The target is a cupin domain-containing protein from Christensenella, possibly a single domain of the full protein. Its site spans strands, loops and a little helix, mixing charged side chains with hydrophobic patches.

Target sequence: MVRKELIHKTLEKCCDGNGVANIAYWLSDEENSPNLNMVATLSIAPGDSVGDHVHTGEAELYFIQKGEGEYHDNGKTYTVVPGDVVMCYDGDSHGIISTGSEDLVFHAVIVAS

Starting nanobody: EVQLVESGGGLVRAGGSLRLSCAASLRTVGYRNYAIGWFRQDPGKEREFVAAIRKNGGITSYPDSVKGRFTISKDNARNAVYLQMNNLKPEDTAVYYCAVAPFWSRSAGGYEYWGQGTQVTVSS

Here is the predicted structure of the unmutated complex.
């Protein structure tokens, strides 16, 4: 199968974050594989965020495509830039803040453990 | 398509308990790893966040008004989410709604599908 247009959704204050998370899903639920819990591109305006949250029974990675972010990794803070990959393992906490002058854009993959 | 049906509401004396159920038919919500949240509403007021849980994750979030008294849980095999409400108070009287979103949030904004609600009444 080939998908030409992504599935767009928005969520205010995702995980007690700030502003709006713009979520573009790569696949519908019917098109997905059982252990592929989510694949999406997220876009977050400057100053907005996905709040810190814990993953259970799954792991999540981001590939940073555009913009600049402050990534939280179990209470530690990192600056992330395009080309960076971040990984949140099962049982860990993470979050991300858009800190640059342009939208923070990253691809997110969640895999079941 | 998407159906959310709340049940388990009713009349109970203060100090009592109720267990609400949200039965979900969610095959086509357009996203995986969604969250189900509970909100409550008094007449003429905005919906108040109560709790949320993710399908494939264990995030449970409670405001101070219900923390320690309410517990959200899930049964993925039955596509059901439960709200156990203990030590109920008259101020817990409201219509309780379950709703679905792409991820969890305390804001009602972004919850795409809503149930019809179930009445909970707590008498003195």
């Amino acid at each position: 199968m080939v998908r030409k247009e992504l599935i767009h959704k928005t969520l205010e204050k995702c995980c007690d974050g700030n502003g709006v998370a713009n979520i573009a899903y790569w696949l519908s639920d019917e098109e997905n594989s059982p252990n592929l819990n989510m694949v999406a591109t997220l876009s977050i305006a400057p100053g907005d965020s996905v709040g810190d949250h814990v993953h259970t029974g799954e792991a999540e990675l981001y590939f940073i495509q555009k913009g600049e972010g402050e990534y939280h990794d179990n209470g530690k803070t990192y600056t992330v830039v395009p080309g960076d990959v971040v990984m949140c393992y099962d049982g860990d906490s993470h979050g991300i803040i858009s800190t640059g002058s342009e939208d923070l854009v990253f691809h997110a993959v969640i895999v079941a453990s | 398509e998407v159906q959310l049906v709340e049940s388990g509401g009713g009349l109970v004396r203060a100090g009592g308990s109720l267990r609400l159920s949200c039965a979900a038919s969610l095959r086509t919500v357009g996203y995986r790893n969604y969250a189900i949240g509970w909100f409550r509403q008094d007449p003429g007021k905005e919906r108040e966040f109560v709790a949320a849980i993710r399908k494939n994750g264990g995030i449970t979030s409670y405001p101070d008004s219900v923390k320690g008294r309410f517990t959200i849980s899930k049964d993925n095999a039955r596509n059901a989410v439960y709200l156990q409400m203990n030590n109920l108070k008259p101020e817990d009287t409201a219509v309780y709604y379950c709703a679905v979103a792409p991820f969890w949030s305390r804001s009602a904004g972004g919850y795409e599908y809503w149930g019809q609600g179930t009445q909970v009444t707590v008498s003195s």

Every structure and binding outcome here comes from a computer model, and none from a laboratory measurement. Residues are numbered sequentially along each chain, not by an antibody scheme. Each edit is made to the binder in the current lead, which at first is the starting nanobody.

Q: Binder Tyr31, in CDR1, rests against target Lys9 and Tyr25. What does p.Tyr31Val do?

A: The design is far less likely to bind, by the model, and is set aside. No reliable placement on the target emerges. Valine is hydrophobic, but probably too short to cover the surface that the aromatic ring reaches.

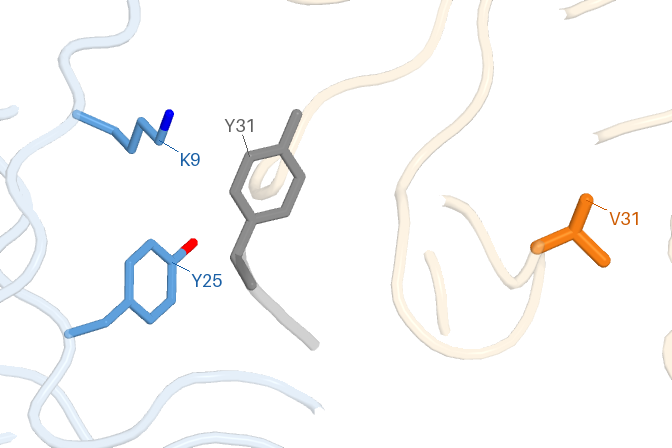
The edit p.Tyr31Val is laid onto the earlier pose, with the old side chain gray, the new one orange, and target Lys9 and Tyr25 blue. Here and below, any dashes link polar atoms that lie close in one sampled model; some don't hold up in repeat predictions, and the text doesn't count them.

Q: Binder Gly110, in CDR3, just grazes target Thr10 and Leu11. How does p.Gly110Asp fare?

A: Predicted binding is greatly reduced, so glycine stays. The model cannot settle on a bound arrangement. There may be no room for a side chain here, or the loop may need glycine's backbone freedom.

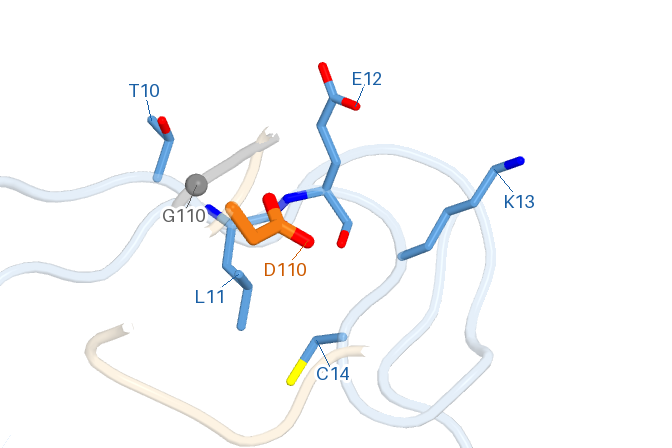
Overlaid on the earlier pose, p.Gly110Asp appears beside target Thr10 through Cys14.

Q: Binder Gly57, in CDR2, makes only glancing contact with target Thr56. What follows from p.Gly57Asp?

A: This design is predicted to bind better and becomes the current lead. Asp57 lies against target Thr56 and hydrogen-bonds to it, plausibly giving CDR2 a polar anchor. Elsewhere, binder Val29 and Arg32 gain bonds to the backbone of target Asp29, and binder Tyr31 trades target Lys9 for Met38. Losses include the salt bridge from binder Arg54 to target Glu58, so the effect is more than local.

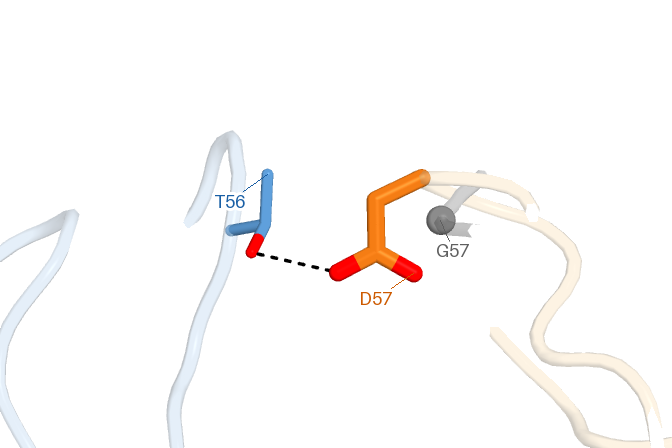
Target Thr56 is shown with p.Gly57Asp, the old binder laid onto the new pose.

Q: Binder Gly109, in CDR3, shares a backbone-to-backbone hydrogen bond with target Glu12. What should we expect of p.Gly109Arg?

A: It is predicted to weaken binding sharply and is dropped. Arg109 meets target Glu12 and forms a salt bridge, but the backbone bond disappears. Pairing opposite charges apparently cannot make up for disturbing the close fit of the main chains.

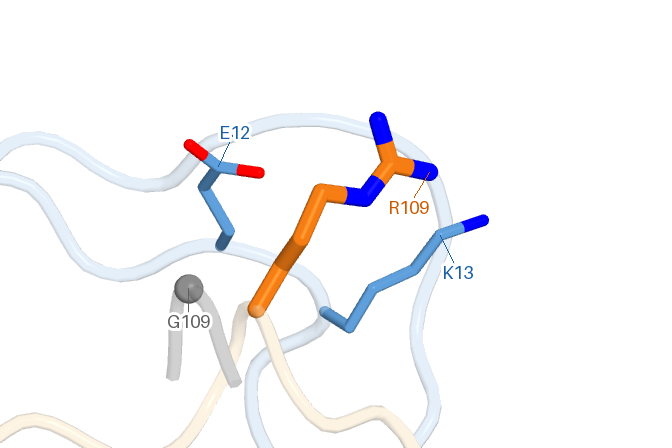
The edit p.Gly109Arg is drawn with target Glu12 and Lys13.

Q: Binder Tyr113, in CDR3, lies along target Lys9 and hydrogen-bonds to it. What happens with p.Tyr113Gly?

A: The design is far inferior by the score, and tyrosine is kept. Gly113 has no lasting contact with the target. Binder Glu112 gains a salt bridge to target Lys9 but loses its packing against that residue and Leu11, while binder Gly109 loses its backbone bond. The ring probably braces this whole stretch of loop.

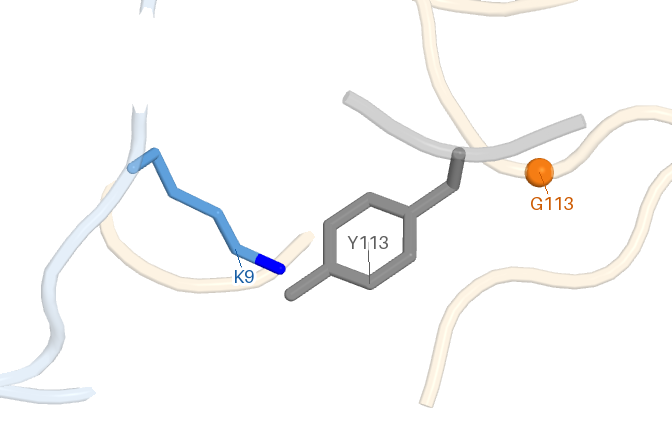
Target Lys9 is shown beside p.Tyr113Gly.

Q: Binder Phe103, in CDR3, sits among target Cys14, Cys15 and Met38. What does adding a hydroxyl, p.Phe103Tyr, do?

A: Predicted binding is improved, and Tyr103 joins Asp57 in the current lead. The ring keeps the cysteines and now meets target Leu11 and His53 in place of Met38. Neighbouring binder Trp104 also settles against target Cys15. No hydrogen bond appears for the hydroxyl, so better seating of the ring is the likelier explanation.

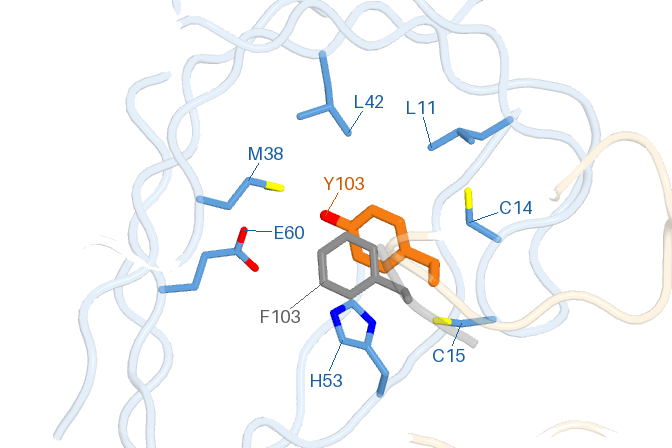
Around p.Phe103Tyr are target Leu11, Cys14, Cys15, Met38, Leu42, His53 and Glu60.

Q: Binder Gly110 now brushes target Leu11 and Glu12. How does a hydrophobic replacement, p.Gly110Val, compare?

A: It is predicted to bind much worse than the current lead and is discarded. No dependable complex is modelled. Since both aspartate and valine fare badly, the difficulty probably lies in bulk or backbone shape more than in charge.

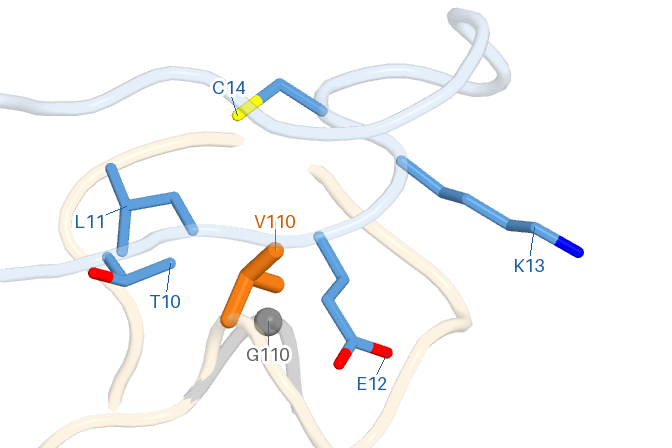
Target Thr10 through Cys14 accompany p.Gly110Val, overlaid on the earlier pose.

Q: Binder Trp104, in CDR3, covers target Cys15 and Asp16 and pairs its backbone with that of Cys15. What comes of p.Trp104Arg?

A: Predicted binding falls steeply, so tryptophan remains. Arg104 only skims target Cys15, without the backbone bond, and binder Arg106 loses its salt bridge to target Asp16. Although arginine looks suited to an acidic neighbour, the broad indole ring seems necessary to hold this segment in place.

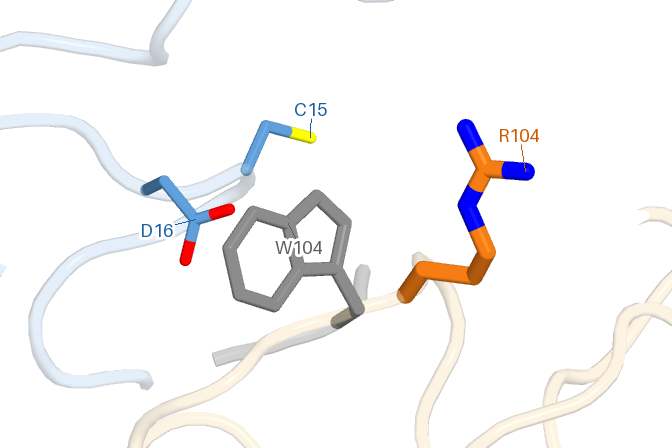
The edit p.Trp104Arg is shown with target Cys15 and Asp16.

Q: Binder Arg106, in CDR3, forms a salt bridge with target Asp16. What is the effect of p.Arg106Leu?

A: By the model, binding becomes far less likely, and the edit is not kept. The binder's position is too uncertain to read contacts from. Leucine cannot pair with a carboxylate, which suggests that the charge pairing matters here.

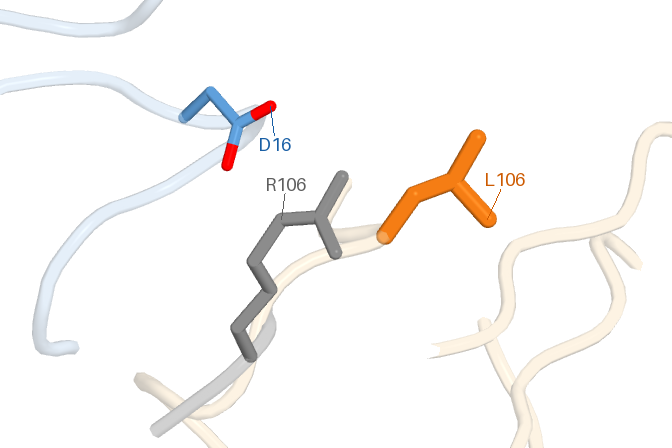
Laid onto the earlier pose, p.Arg106Leu appears with target Asp16.

Q: Binder Arg54, in CDR2, hydrogen-bonds to the backbone of target Val54. What does the same substitution, p.Arg54Leu, do here?

A: Predicted binding is essentially unchanged, and the current lead keeps its arginine. Leu54 makes no persistent target contact, so the lost bond seems to contribute little. The value of an arginine evidently depends on where it sits.

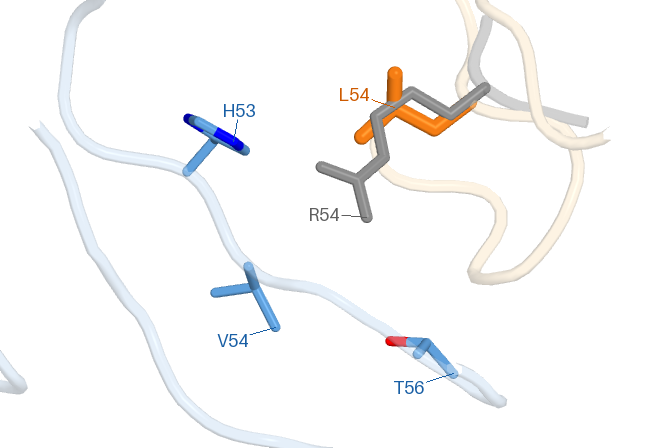
Target His53, Val54 and Thr56 are drawn around p.Arg54Leu.

Q: Binder Asn56, in CDR2, hydrogen-bonds to the backbone of target Thr56. How does p.Asn56Lys turn out?

A: The design is predicted to bind far worse, so asparagine stays. Lys56 loses the bond and only brushes target Asn37, Thr56 and Gly57. Binder Tyr103 also leaves target Leu11 and bonds to target Glu60. A short amide probably matches the distance to the backbone better than a long, flexible amine does.

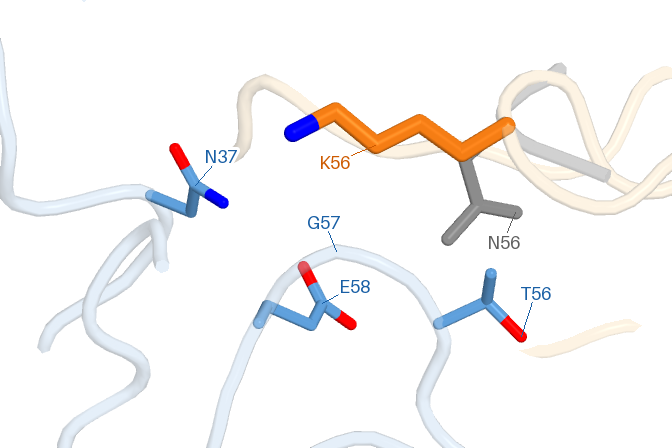
The edit p.Asn56Lys appears with target Asn37, Thr56, Gly57 and Glu58.

Q: Binder Gly109 still pairs with the backbone of target Glu12. With Tyr103 now in the binder, what does p.Gly109Arg do?

A: Again predicted binding is greatly reduced, and glycine is retained. Arg109 leans on target Glu12 with neither the backbone bond nor a salt bridge, and binder Tyr103 loses touch with target His53. The missing backbone bond is common to both attempts, making it a likely cause.

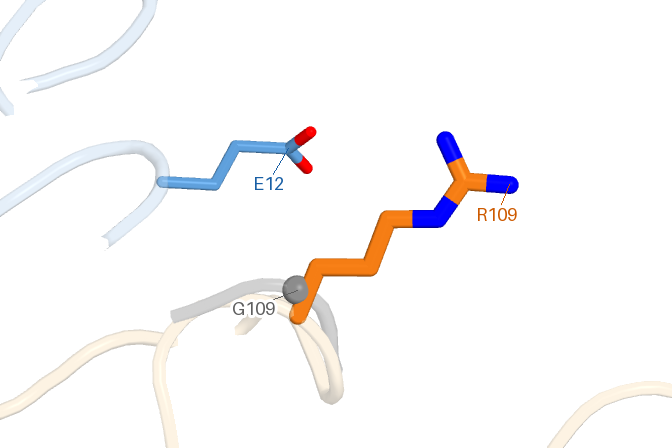
Target Glu12 is shown next to p.Gly109Arg.

Q: Binder Asn33, in CDR1, hydrogen-bonds to target Glu58. What results from p.Asn33Tyr?

A: The design is much inferior by the score and goes no further. Tyr33 finds no stable partner, and the binder shifts on the target. Some new contacts form, but binder Val29 loses its backbone bond to target Asp29, and binder Tyr31 leaves target Tyr25 and Met38. The ring is probably too large for this polar spot.

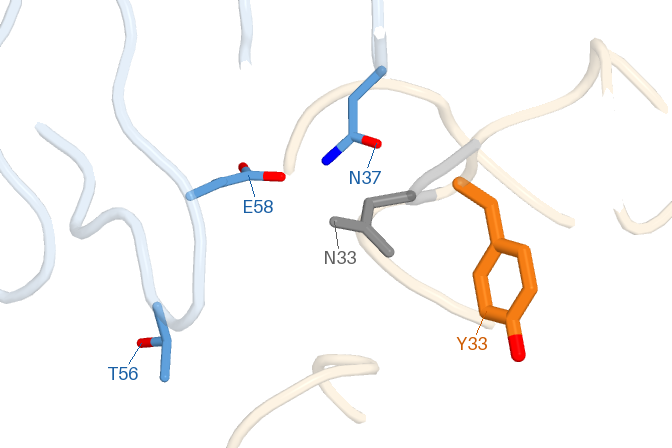
Target Asn37, Thr56 and Glu58 are drawn with p.Asn33Tyr.

Q: Binder Arg32, in CDR1, forms a salt bridge with target Asp29 and bonds to the target backbone at Asp29, Ser33, Pro34 and Leu36. It also rests on target Asn37, with their main chains paired. What about p.Arg32Tyr?

A: The edit is predicted to weaken binding greatly and is left behind. Tyr32 keeps only the contacts with target Asn37, and binder Arg54, Asn56 and Asp57 lose their hydrogen bonds too. Arginine's charged tip can donate bonds in several directions, which likely suits this target loop as a phenol cannot.

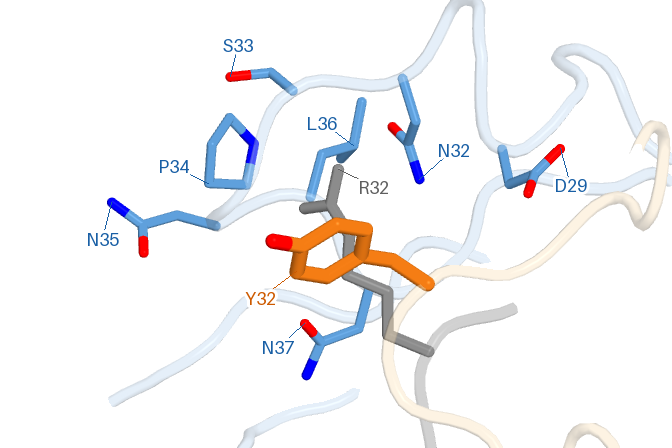
The edit p.Arg32Tyr is shown with target Asp29 and Asn32 through Asn37.

Q: Binder Ile59, in CDR2, has no sustained target contact in the current lead. What does p.Ile59Pro change?

A: The design is more likely to bind, by the model, and becomes the current lead. Pro59 has no sustained contact either. Binder Asn56 takes over from Asp57 in nestling against target Thr56, and binder Tyr113 gains a hydrogen bond to target Lys9. Meanwhile binder Arg54 and Tyr103 release target Val54 and Leu11, respectively. Proline may stiffen the loop, but the contacts do not clearly explain the gain.

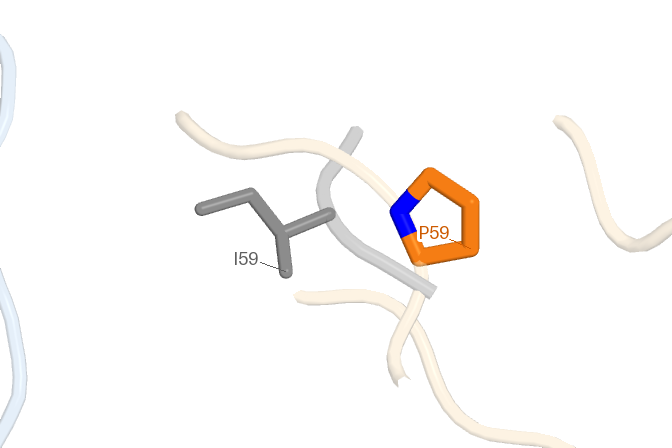
The edit p.Ile59Pro is shown with no target residue near enough to draw.

Q: Binder Ser105, in CDR3, hydrogen-bonds to the backbone of target Glu12 and Lys13. How does p.Ser105Arg fare?

A: It is predicted to bind much worse, so serine stays. The model finds no trustworthy way to place this design. A small hydroxyl can tuck close to a main chain, where arginine probably cannot fit.

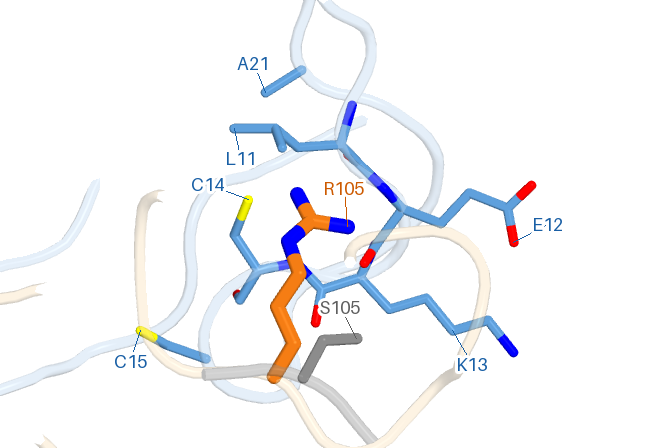
Overlaid on the earlier pose, p.Ser105Arg appears with target Leu11 through Cys15 and Ala21.

The best design overall carries p.Gly57Asp/p.Ile59Pro/p.Phe103Tyr. It is predicted to bind far better than the starting nanobody, and its interface is modelled with confidence.

Final sequence: EVQLVESGGGLVRAGGSLRLSCAASLRTVGYRNYAIGWFRQDPGKEREFVAAIRKNDGPTSYPDSVKGRFTISKDNARNAVYLQMNNLKPEDTAVYYCAVAPYWSRSAGGYEYWGQGTQVTVSS

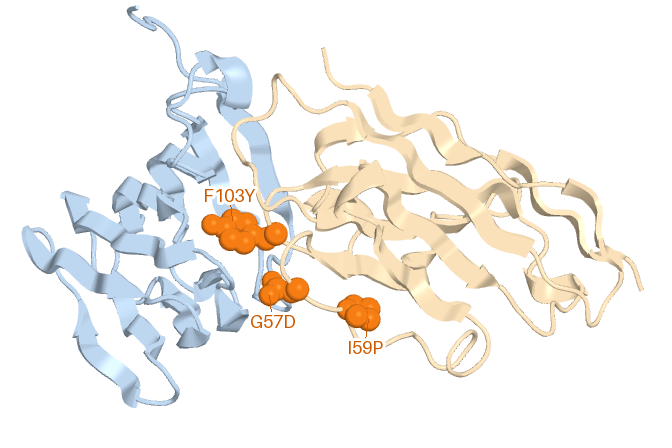
The whole final complex shows the target in pale blue and the binder in pale orange, with side chains that differ from the start as orange spheres.

What, then, does this target want? The predictions favor a CDR3 that closely follows the target from Lys9 to Asp16. Binder positions 103, 104 and 113 supply aromatic packing, with tyrosine preferred to phenylalanine at 103. Binder Ser105 offers a small hydroxyl to the target backbone, and binder Arg106 a positive charge to target Asp16. Binder positions 109 and 110 do best as glycine.

In CDR1, the predictions favor an aromatic ring at 31 against target Tyr25 and Met38, arginine at 32 for target Asp29 and the backbone beyond it, and a compact amide at 33 for target Glu58. In CDR2, they favor short polar residues, Asn56 and Asp57, facing target Thr56, along with proline at binder position 59. Binder position 54 tolerates leucine.

The predictions argue against trimming the contacting rings, replacing the salt-bridging arginines, or enlarging the small binder residues at 33, 56, 105, 109 and 110. They also warn against giving up a backbone hydrogen bond to bring a positive charge near one of the target's acidic residues.